The target was a DUF7907 domain-containing protein from Sordariales.

Target sequence: MRLFLLLTATCDLALAGSSCVPTTSGSYGFRLVVNVTDPSRDLSPSINNLYLNLAHIGPAQNRAIAGPTPGPIFYQNGTSSMSGLSFTTLLTDGGTPPFPEGLTYAQERTDAKGSGIYVSAGSGAQAVKLTRLSNPYSYLTILSEVIGSSFIGCNSTIPYYGEERQFQVINWVTTTRNATGTHLVIPEGCVPLNLVPECAVLEALPPDAKSSHEWAQEVRCYEDVKGVSGWGTVGY

Starting nanobody (VHH), numbered sequentially along the chain: QVQLVESGGGLVQAGGSLRLSCAASGFTVSDHIMYWYRQAPGKEREWVAAIYPDDDRTEYADSVKGRFTISRDNAKNTVYLQMNSLKPEDTAVYYCYVVLNFRYWGQGTQVTVSA

Predicted structure:
């Protein structure tokens, strides 16, 4: 008599009676991974399980895109008490010698596809943080205590590269009001997504670095995002 | 409130020189990378020059390297772009730019280089 086994590194068989709980660790560093929340709107080719990566658009200026290779290692900057006051930023170390590059968004909408996400020299936008902490899953938010929003992936050109080259850019949208109330509208040709943290090692800085890990926070991150199933039950 | 105000643009003949200024308020220019961008008619904004905090390291787009010099005066909280050996293709609106918590642009100053 054969025994049928369904095994994953992070999941129990259906005999456990619930969705798989992903394996997580504590880390100061993490990469951001695209988790498409509406598969019916996914791009072609799919951006699910791609990294948030960077397209260069000038010195210490980067456009956030979805890409297949590992992206930059981020850290959440600020103390836990500062997190409650919306002082938290998301940083990576760029350049030689290293200096802080912060995640931010365009305040001005330049097209119908929301606000561009950038990772550029500077302190980064305030109130950018991973969700906490009492549930099994974590994802990046901007202004989560203030406004309804979503990250989105879109096919777009980036002016730095001319009109011929297409990218799968990461944008951000917030709720809008119209005659029927307040809505979160996902632009045509875009897919809603979460950015989920995959654990990575935050490397020590060289002595001449202009960046600092002094206020880097330890966070919960996923050891293997591609091995996670049941994201729909997490994203309630 | 963060503001960037460019000045010093104008009409100049090819081979001439101009010096642009960017007066900054609401932040300290010596703490941040400061940038010049330009936008020619019918084109997208393009990066021109950058100056780094502390050690005044500079970087330039290939099209302007050797002709343009970015500098700053920390006492005046002002960034400069010295433009020499100007060419007609340098005709554009020139913008001062910084990234802090957000991306901030000045209103721009027009530079026109006649043949």
């Amino acid at each position: 008599m054969r025994l049928f086994l369904l095994l994953t590194a992070t999941c129990d068989l259906a005999l456990a009676g619930s969705s798989c709980v992903p394996t997580t660790s504590g880390s100061y560093g993490f990469r951001l991974v695209v988790n498409v929340t509406d598969p019916s709107r996914d791009l072609s080719p799919s951006i699910n399980n791609l990294y948030l990566n960077l397209a260069h658009i000038g010195p210490a200026q980067n456009r956030a895109i979805a890409g297949p290779t590992p992206g930059p290692i981020f850290y959440q900057n600020g103390t836990s008490s500062m997190s409650g006051l919306s002082f938290t930023t998301l940083l990576t170390d760029g350049g030689t010698p290293p200096f802080p590059e912060g995640l931010t968004y365009a305040q001005e909408r330049t097209d119908a596809k929301g606000s561009g996400i950038y990772v550029s020299a500077g302190s980064g936008a305030q109130a950018v943080k991973l969700t906490r902490l009492s549930n099994p899953y974590s994802y990046l938010t901007i202004l989560s205590e203030v406004i309804g929003s979503s990250f989105i992936g879109c096919n777009s050109t980036i002016p730095y590269y001319g009109e011929e080259r297409q990218f799968q850019v990461i944008n951000w949208v917030t709720t809008t009001r119209n005659a029927t109330g307040t809505h979160l509208v996902i632009p045509e040709g875009c897919v809603p997504l979460n950015l989920v943290p995959e654990c990575a090692v935050l490397e020590a800085l060289p002595p001449d670095a202009k960046s600092s890990h002094e206020w880097a926070q330890e966070v919960r991150c996923y050891e293997d995002v591609k091995g996670v199933s049941g994201w729909g039950t997490v994203g309630y | 409130q963060v503001q960037l105000v460019e000045s010093g643009g104008g009409l100049v003949q090819a081979g001439g020189s101009l010096r642009l200024s960017c007066a900054a308020s609401g932040f300290t220019v010596s703490d941040h990378i400061m940038y010049w961008y330009r936008q020619a008619p019918g084109k997208e904004r393009e990066w021109v020059a950058a100056i780094y905090p502390d050690d005044d390291r500079t970087e330039y787009a290939d099209s302007v390297k050797g002709r343009f010099t970015i500098s700053r005066d920390n006492a005046k909280n002002t960034v400069y772009l010295q433009m020499n050996s100007l060419k007609p293709e340098d005709t554009a609106v020139y913008y001062c730019y910084v990234v802090l918590n957000f991306r901030y642009w000045g209103q721009g100053t027009q530079v026109t280089v006649s043949a």

All structures and changes in binding described here came from computation, not from experiment.

## Design 1

Glu59Asp, in CDR2 of the nanobody, was predicted to bind worse than the starting design. The glutamate had rested against target Pro59, whereas the aspartate variant could not be placed reliably. Aspartate keeps the charge but is one methylene shorter, so it may have lacked the reach to cover the proline ring. The mutation was dropped.

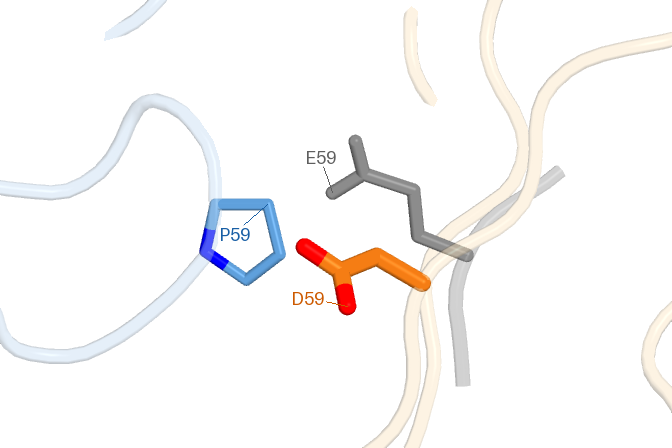
Glu59Asp beside target Pro59, with the old side chain in gray, the new one in orange and target residues in blue. Here and below, any dashes link polar atoms that lie close in one sampled model; the text counts only contacts that most of the models share.

## Design 2

Tyr97His, in CDR3, left predicted binding about the same. Histidine retained the tyrosine's hydrogen bond to target Gln61 but not its packing against that residue. Elsewhere, nanobody Arg103 gained hydrogen bonds to target Gln61 and Ser120, while nanobody Tyr35 lost its bond to Gln61 and nanobody Asn101 lost its backbone bond to target Thr104. These gains and losses may have cancelled out, and the starting design was retained.

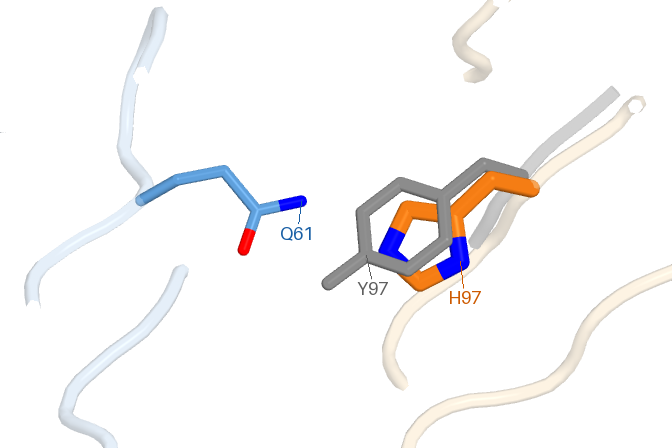
Tyr97His shown with target Gln61.

## Design 3

The predicted effect of Arg103Asp, in CDR3, was negative. Arginine had lain against target Thr104 and Tyr118, and no dependable binding geometry emerged with aspartate. A short carboxylate probably could not replace the surface that the long arginine side chain offered these residues. Arg103 stayed in place.

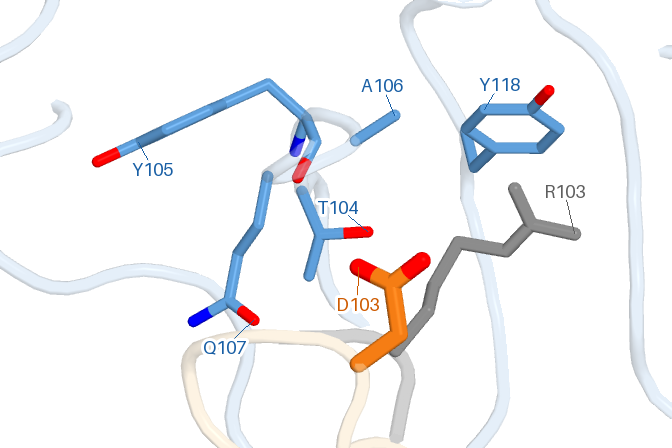
Arg103Asp near target Thr104, Ala106 and Tyr118.

## Design 4

Phe102Ile, also in CDR3, was expected neither to help nor to hurt appreciably. Phenylalanine had contacted target Tyr105, Gln107 and Ala125. The isoleucine variant's position on the target was uncertain, so the result only tentatively suggested that an aromatic ring was dispensable here. It was not adopted.

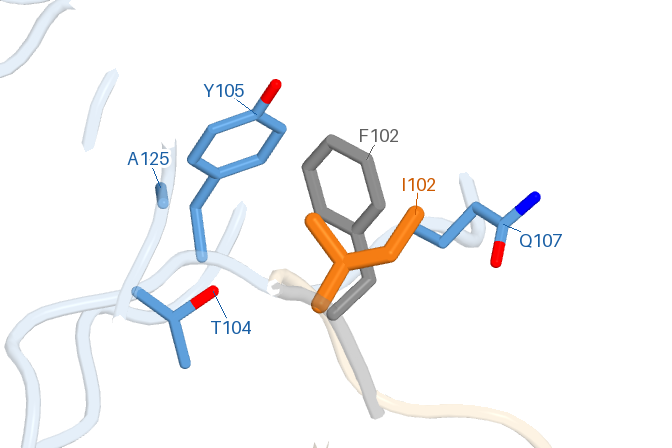
Phe102Ile among target Tyr105, Gln107 and Ala125.

## Design 5

Phe102Trp gave a poorer predicted binder than the starting design. The model did not settle on a bound arrangement, so new contacts could not be assigned. Since isoleucine had been tolerated, the larger indole may have been too bulky for the space beside target Tyr105, Gln107 and Ala125. Tryptophan was rejected.

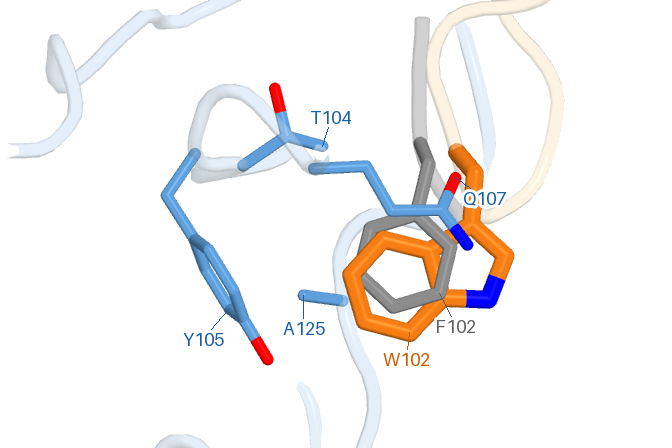
Phe102Trp with target Tyr105, Gln107 and Ala125.

## Design 6

Phe102His + Arg103Phe, at adjacent CDR3 positions, was predicted to stabilize the complex. His102 kept the contact with target Gln107 but gave up Tyr105 and Ala125, and nanobody Asn101 lost its backbone hydrogen bond to Ala125. Phe103 covered target Thr104 and Tyr118, as arginine had, and also reached Ala106. A flat, nonpolar ring plausibly suited that patch, although neither mutation was tested alone and the gain could not be assigned to either. This became the best design so far.

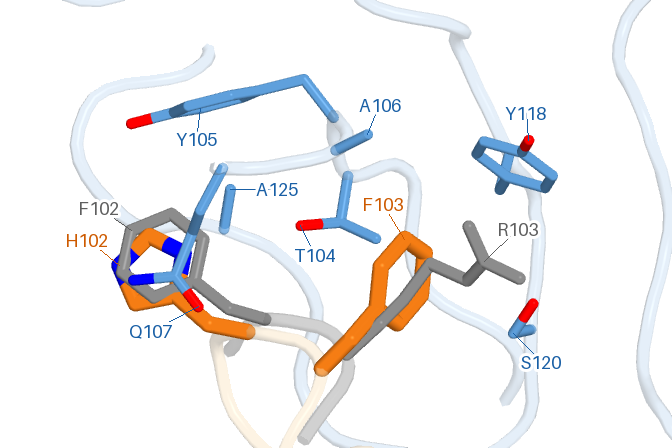
Phe102His + Arg103Phe alongside target Thr104, Tyr105, Ala106, Gln107, Tyr118 and Ala125.

## Design 7

Val99Gln, in CDR3, was predicted to bind far worse than design 6. Valine had sat against target Ser120, and the glutamine variant yielded no trustworthy model of the complex. The longer side chain may have crowded a site with room only for a compact residue. It was discarded.

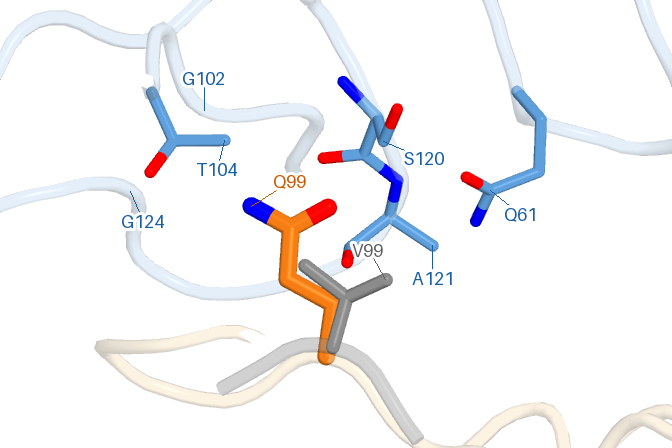
Val99Gln near target Gln61, Ser120 and Ala121.

## Design 8

With Asn101Asp, in CDR3, predicted binding was essentially unchanged. The backbone of this residue had hydrogen-bonded to target Thr104 and now bonded to Ser123 instead. Because both interactions used the main chain, exchanging an amide for a similarly sized carboxylate may have mattered little. Design 6 remained the best so far.

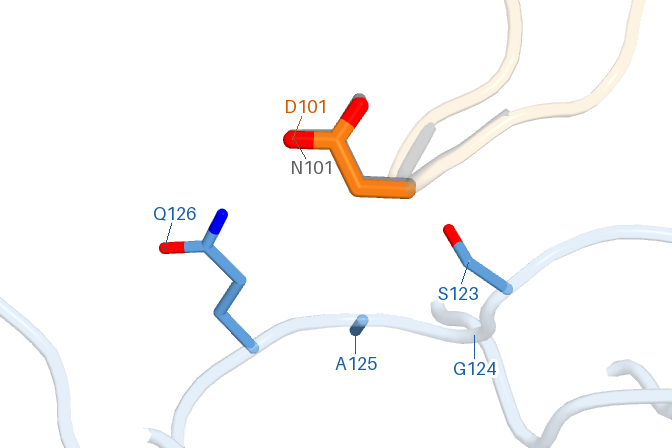
Asn101Asp beside target Ser123, Gly124 and Ala125.

## Design 9

Tyr97Thr, in CDR3, had a large negative predicted effect. Tyrosine had hydrogen-bonded to target Gln61, while the threonine variant could not be docked with any certainty. Threonine also carries a hydroxyl, but holds it much closer to the backbone. Together with the neutral histidine result, this suggested that position 97 needed enough length to bring a polar group to Gln61. Tyrosine was kept.

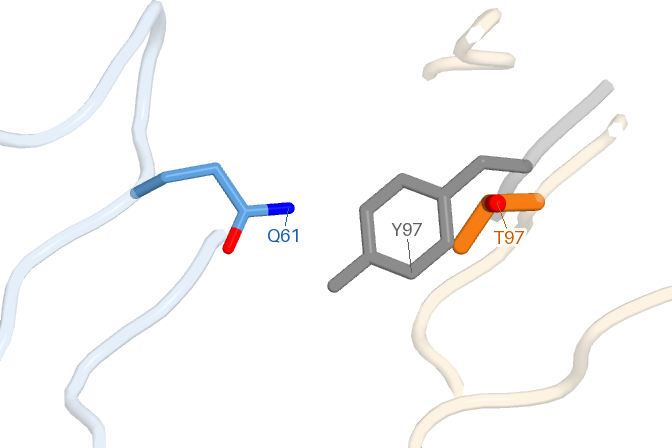
Tyr97Thr next to target Gln61.

## Design 10

Tyr35Ser, in CDR1, was predicted to destabilize the complex severely. The tyrosine had packed against target Pro59 and Gln61 and formed hydrogen bonds to Gln61 and the Pro59 backbone. With serine, the binding mode was unresolved. Such a small residue probably could neither fill the ring's space nor reach the same polar partners, and it was not carried forward.

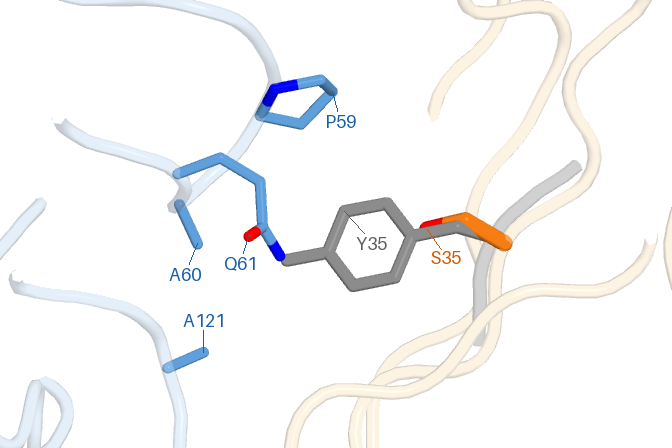
Tyr35Ser with target Pro59, Ala60 and Gln61.

## Design 11

Tyr52Ser, in CDR2, produced a much poorer predicted binder. In the best design so far, Tyr52 only grazed target Pro59 and Ala60, and the serine variant had no well-defined placement. Those light contacts did not explain so large a loss. The ring, which had touched target Phe99 in the starting design, may have supported neighboring binder residues. It was retained.

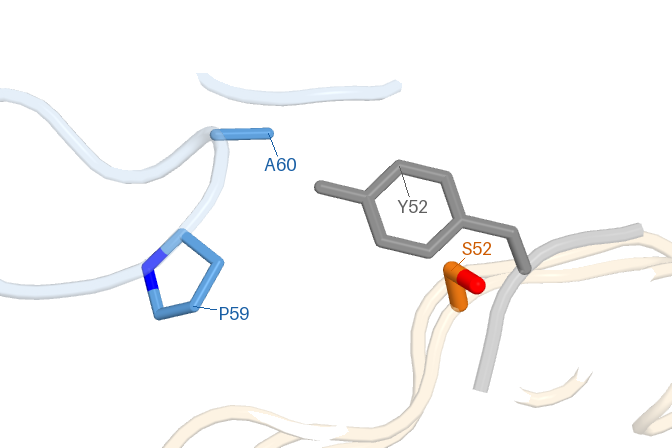
Tyr52Ser near target Pro59 and Ala60.

## Design 12

Tyr35Phe + Ala50Val, in CDR1 and CDR2 respectively, was expected to hurt binding greatly. Both original residues had contacted target Pro59, and the double mutant gave no reliable bound structure. Phenylalanine lacks the hydroxyl needed for tyrosine's hydrogen bonds to Gln61 and the Pro59 backbone, while valine adds bulk beside the proline. Either change, or both, could have been responsible, and neither was kept.

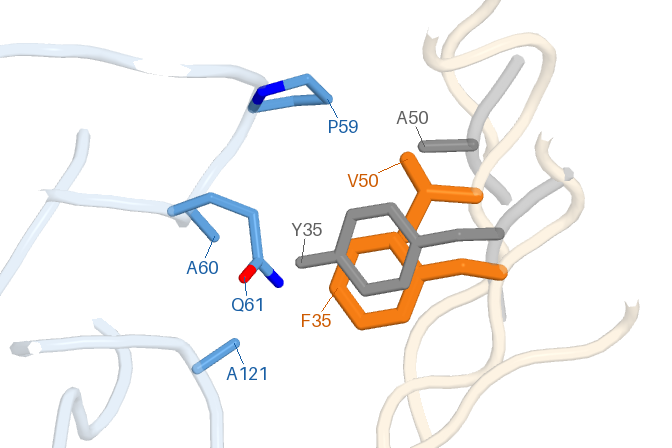
Tyr35Phe + Ala50Val around target Pro59, Ala60 and Gln61.

## Design 13

For Ile33Phe, in CDR1, the predicted effect was positive. Isoleucine had packed against target Phe99 and Ala121, and phenylalanine preserved these contacts while extending to Ala60. The broader ring probably filled this nonpolar patch more completely. Added to the mutations of design 6, it gave the new best design so far.

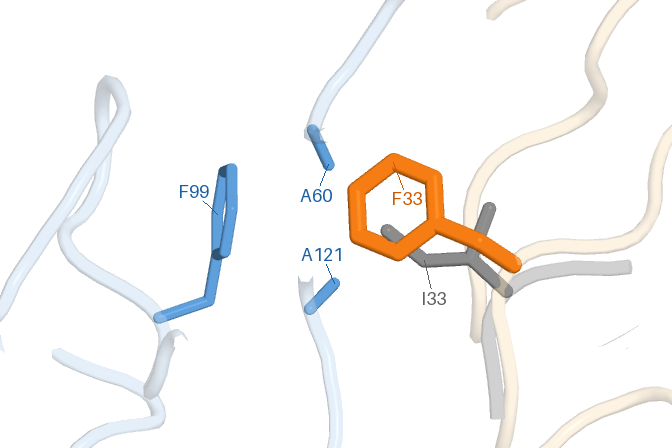
Ile33Phe among target Ala60, Phe99 and Ala121.

## Design 14

Phe33Leu, at the same CDR1 position, was predicted to bind worse than design 13. Leucine still touched target Phe99 and Ala121 but lost Ala60, and a new contact between nanobody Pro53 and target Phe99 apparently did not compensate. Both aliphatic residues tried here had thus missed Ala60, suggesting that the ring's reach mattered beyond hydrophobicity alone. Phe33 was kept.

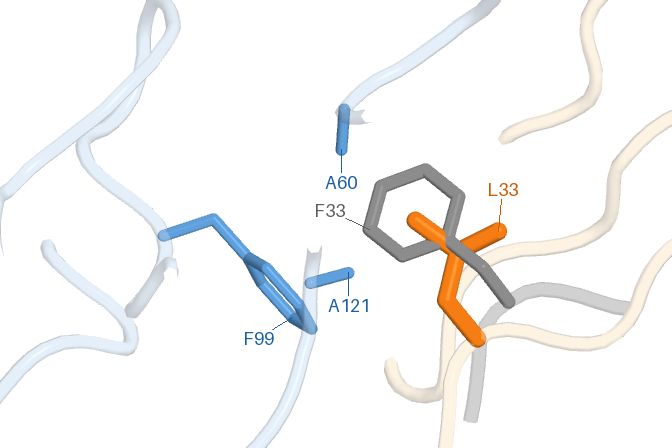
Phe33Leu with target Ala60, Phe99 and Ala121.

## Design 15

Val99Ser, in CDR3, was predicted to stabilize the complex greatly. In place of valine's packing against target Ser120, serine formed hydrogen bonds to target Gln61 and the backbone of Ala121. Nanobody Tyr52 and Pro53 also gained contact with target Phe99, and nanobody Tyr97 with Gln61. A small hydroxyl side chain seemed to satisfy polar groups that valine could not, without the bulk of glutamine, and may have let the surfaces fit more closely. This replaced design 13 as the best so far.

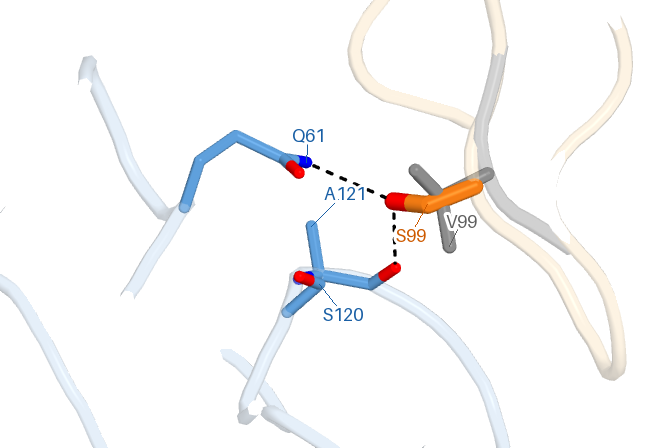
Val99Ser beside target Gln61, Ser120 and Ala121.

## Design 16

Arg57Trp, in CDR2, was expected to hurt binding relative to design 15. Arginine had hydrogen-bonded to the backbone of target Thr96, whereas tryptophan made no persistent contact with the target. A long, flexible donor was probably better able to reach that backbone than a rigid indole. The mutation was not taken up.

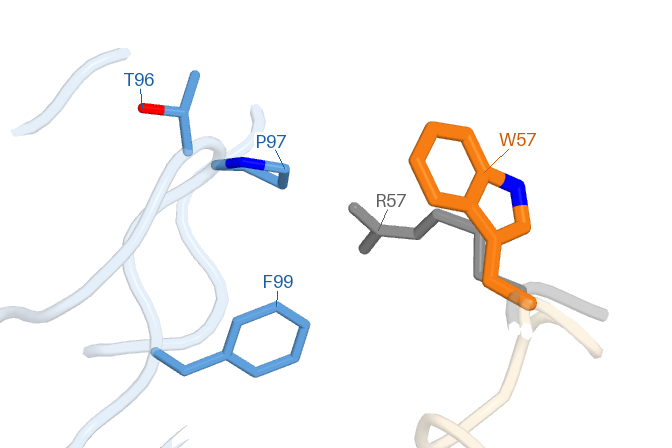
Arg57Trp near target Thr96, Pro97 and Phe99.

## Final design and target preferences

Design 15 was the best overall, carrying Ile33Phe + Val99Ser + Phe102His + Arg103Phe. It was predicted to bind far better than the starting nanobody, and its interface was modelled with confidence.

Final sequence: QVQLVESGGGLVQAGGSLRLSCAASGFTVSDHFMYWYRQAPGKEREWVAAIYPDDDRTEYADSVKGRFTISRDNAKNTVYLQMNSLKPEDTAVYYCYVSLNHFYWGQGTQVTVSA

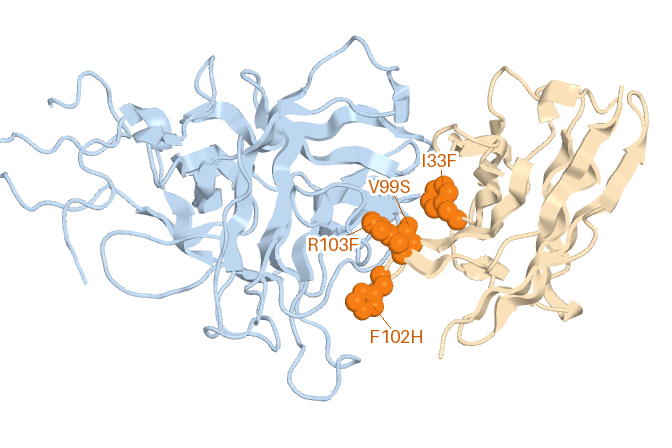
The whole final complex, with the target in pale blue, the nanobody in pale orange and side chains that differ from the start as orange spheres.

The predictions favored an interface centered on target Pro59 and Gln61. Gln61 was best served by hydrogen-bonding side chains of suitable length: tyrosine at nanobody positions 35 and 97, where histidine was also tolerated at 97, and a small serine at position 99, which reached the target's Ala121 backbone as well. Pro59 was covered by nanobody Tyr35, Trp47, Ala50 and Glu59.

On the less polar patches, the predictions favored aromatic rings. Nanobody Phe33 spanned target Ala60, Phe99 and Ala121, with nanobody Tyr52 and Pro53 also against Phe99. Nanobody Phe103 lay on target Thr104, Ala106 and Tyr118, though it was favored only as a pair with His102. Target backbone groups provided further anchors, Thr96 for the side chain of nanobody Arg57 and Gly124 for the main chain of nanobody Leu100. Nanobody position 101 accepted either asparagine or aspartate.

The predictions argued against replacing the nanobody's tyrosines at 35, 52 and 97 with small residues, against Tyr35Phe + Ala50Val, and against aspartate at 59 or 103. They also disfavored aliphatic residues in place of Phe33, glutamine at 99, and tryptophan at 57 or 102.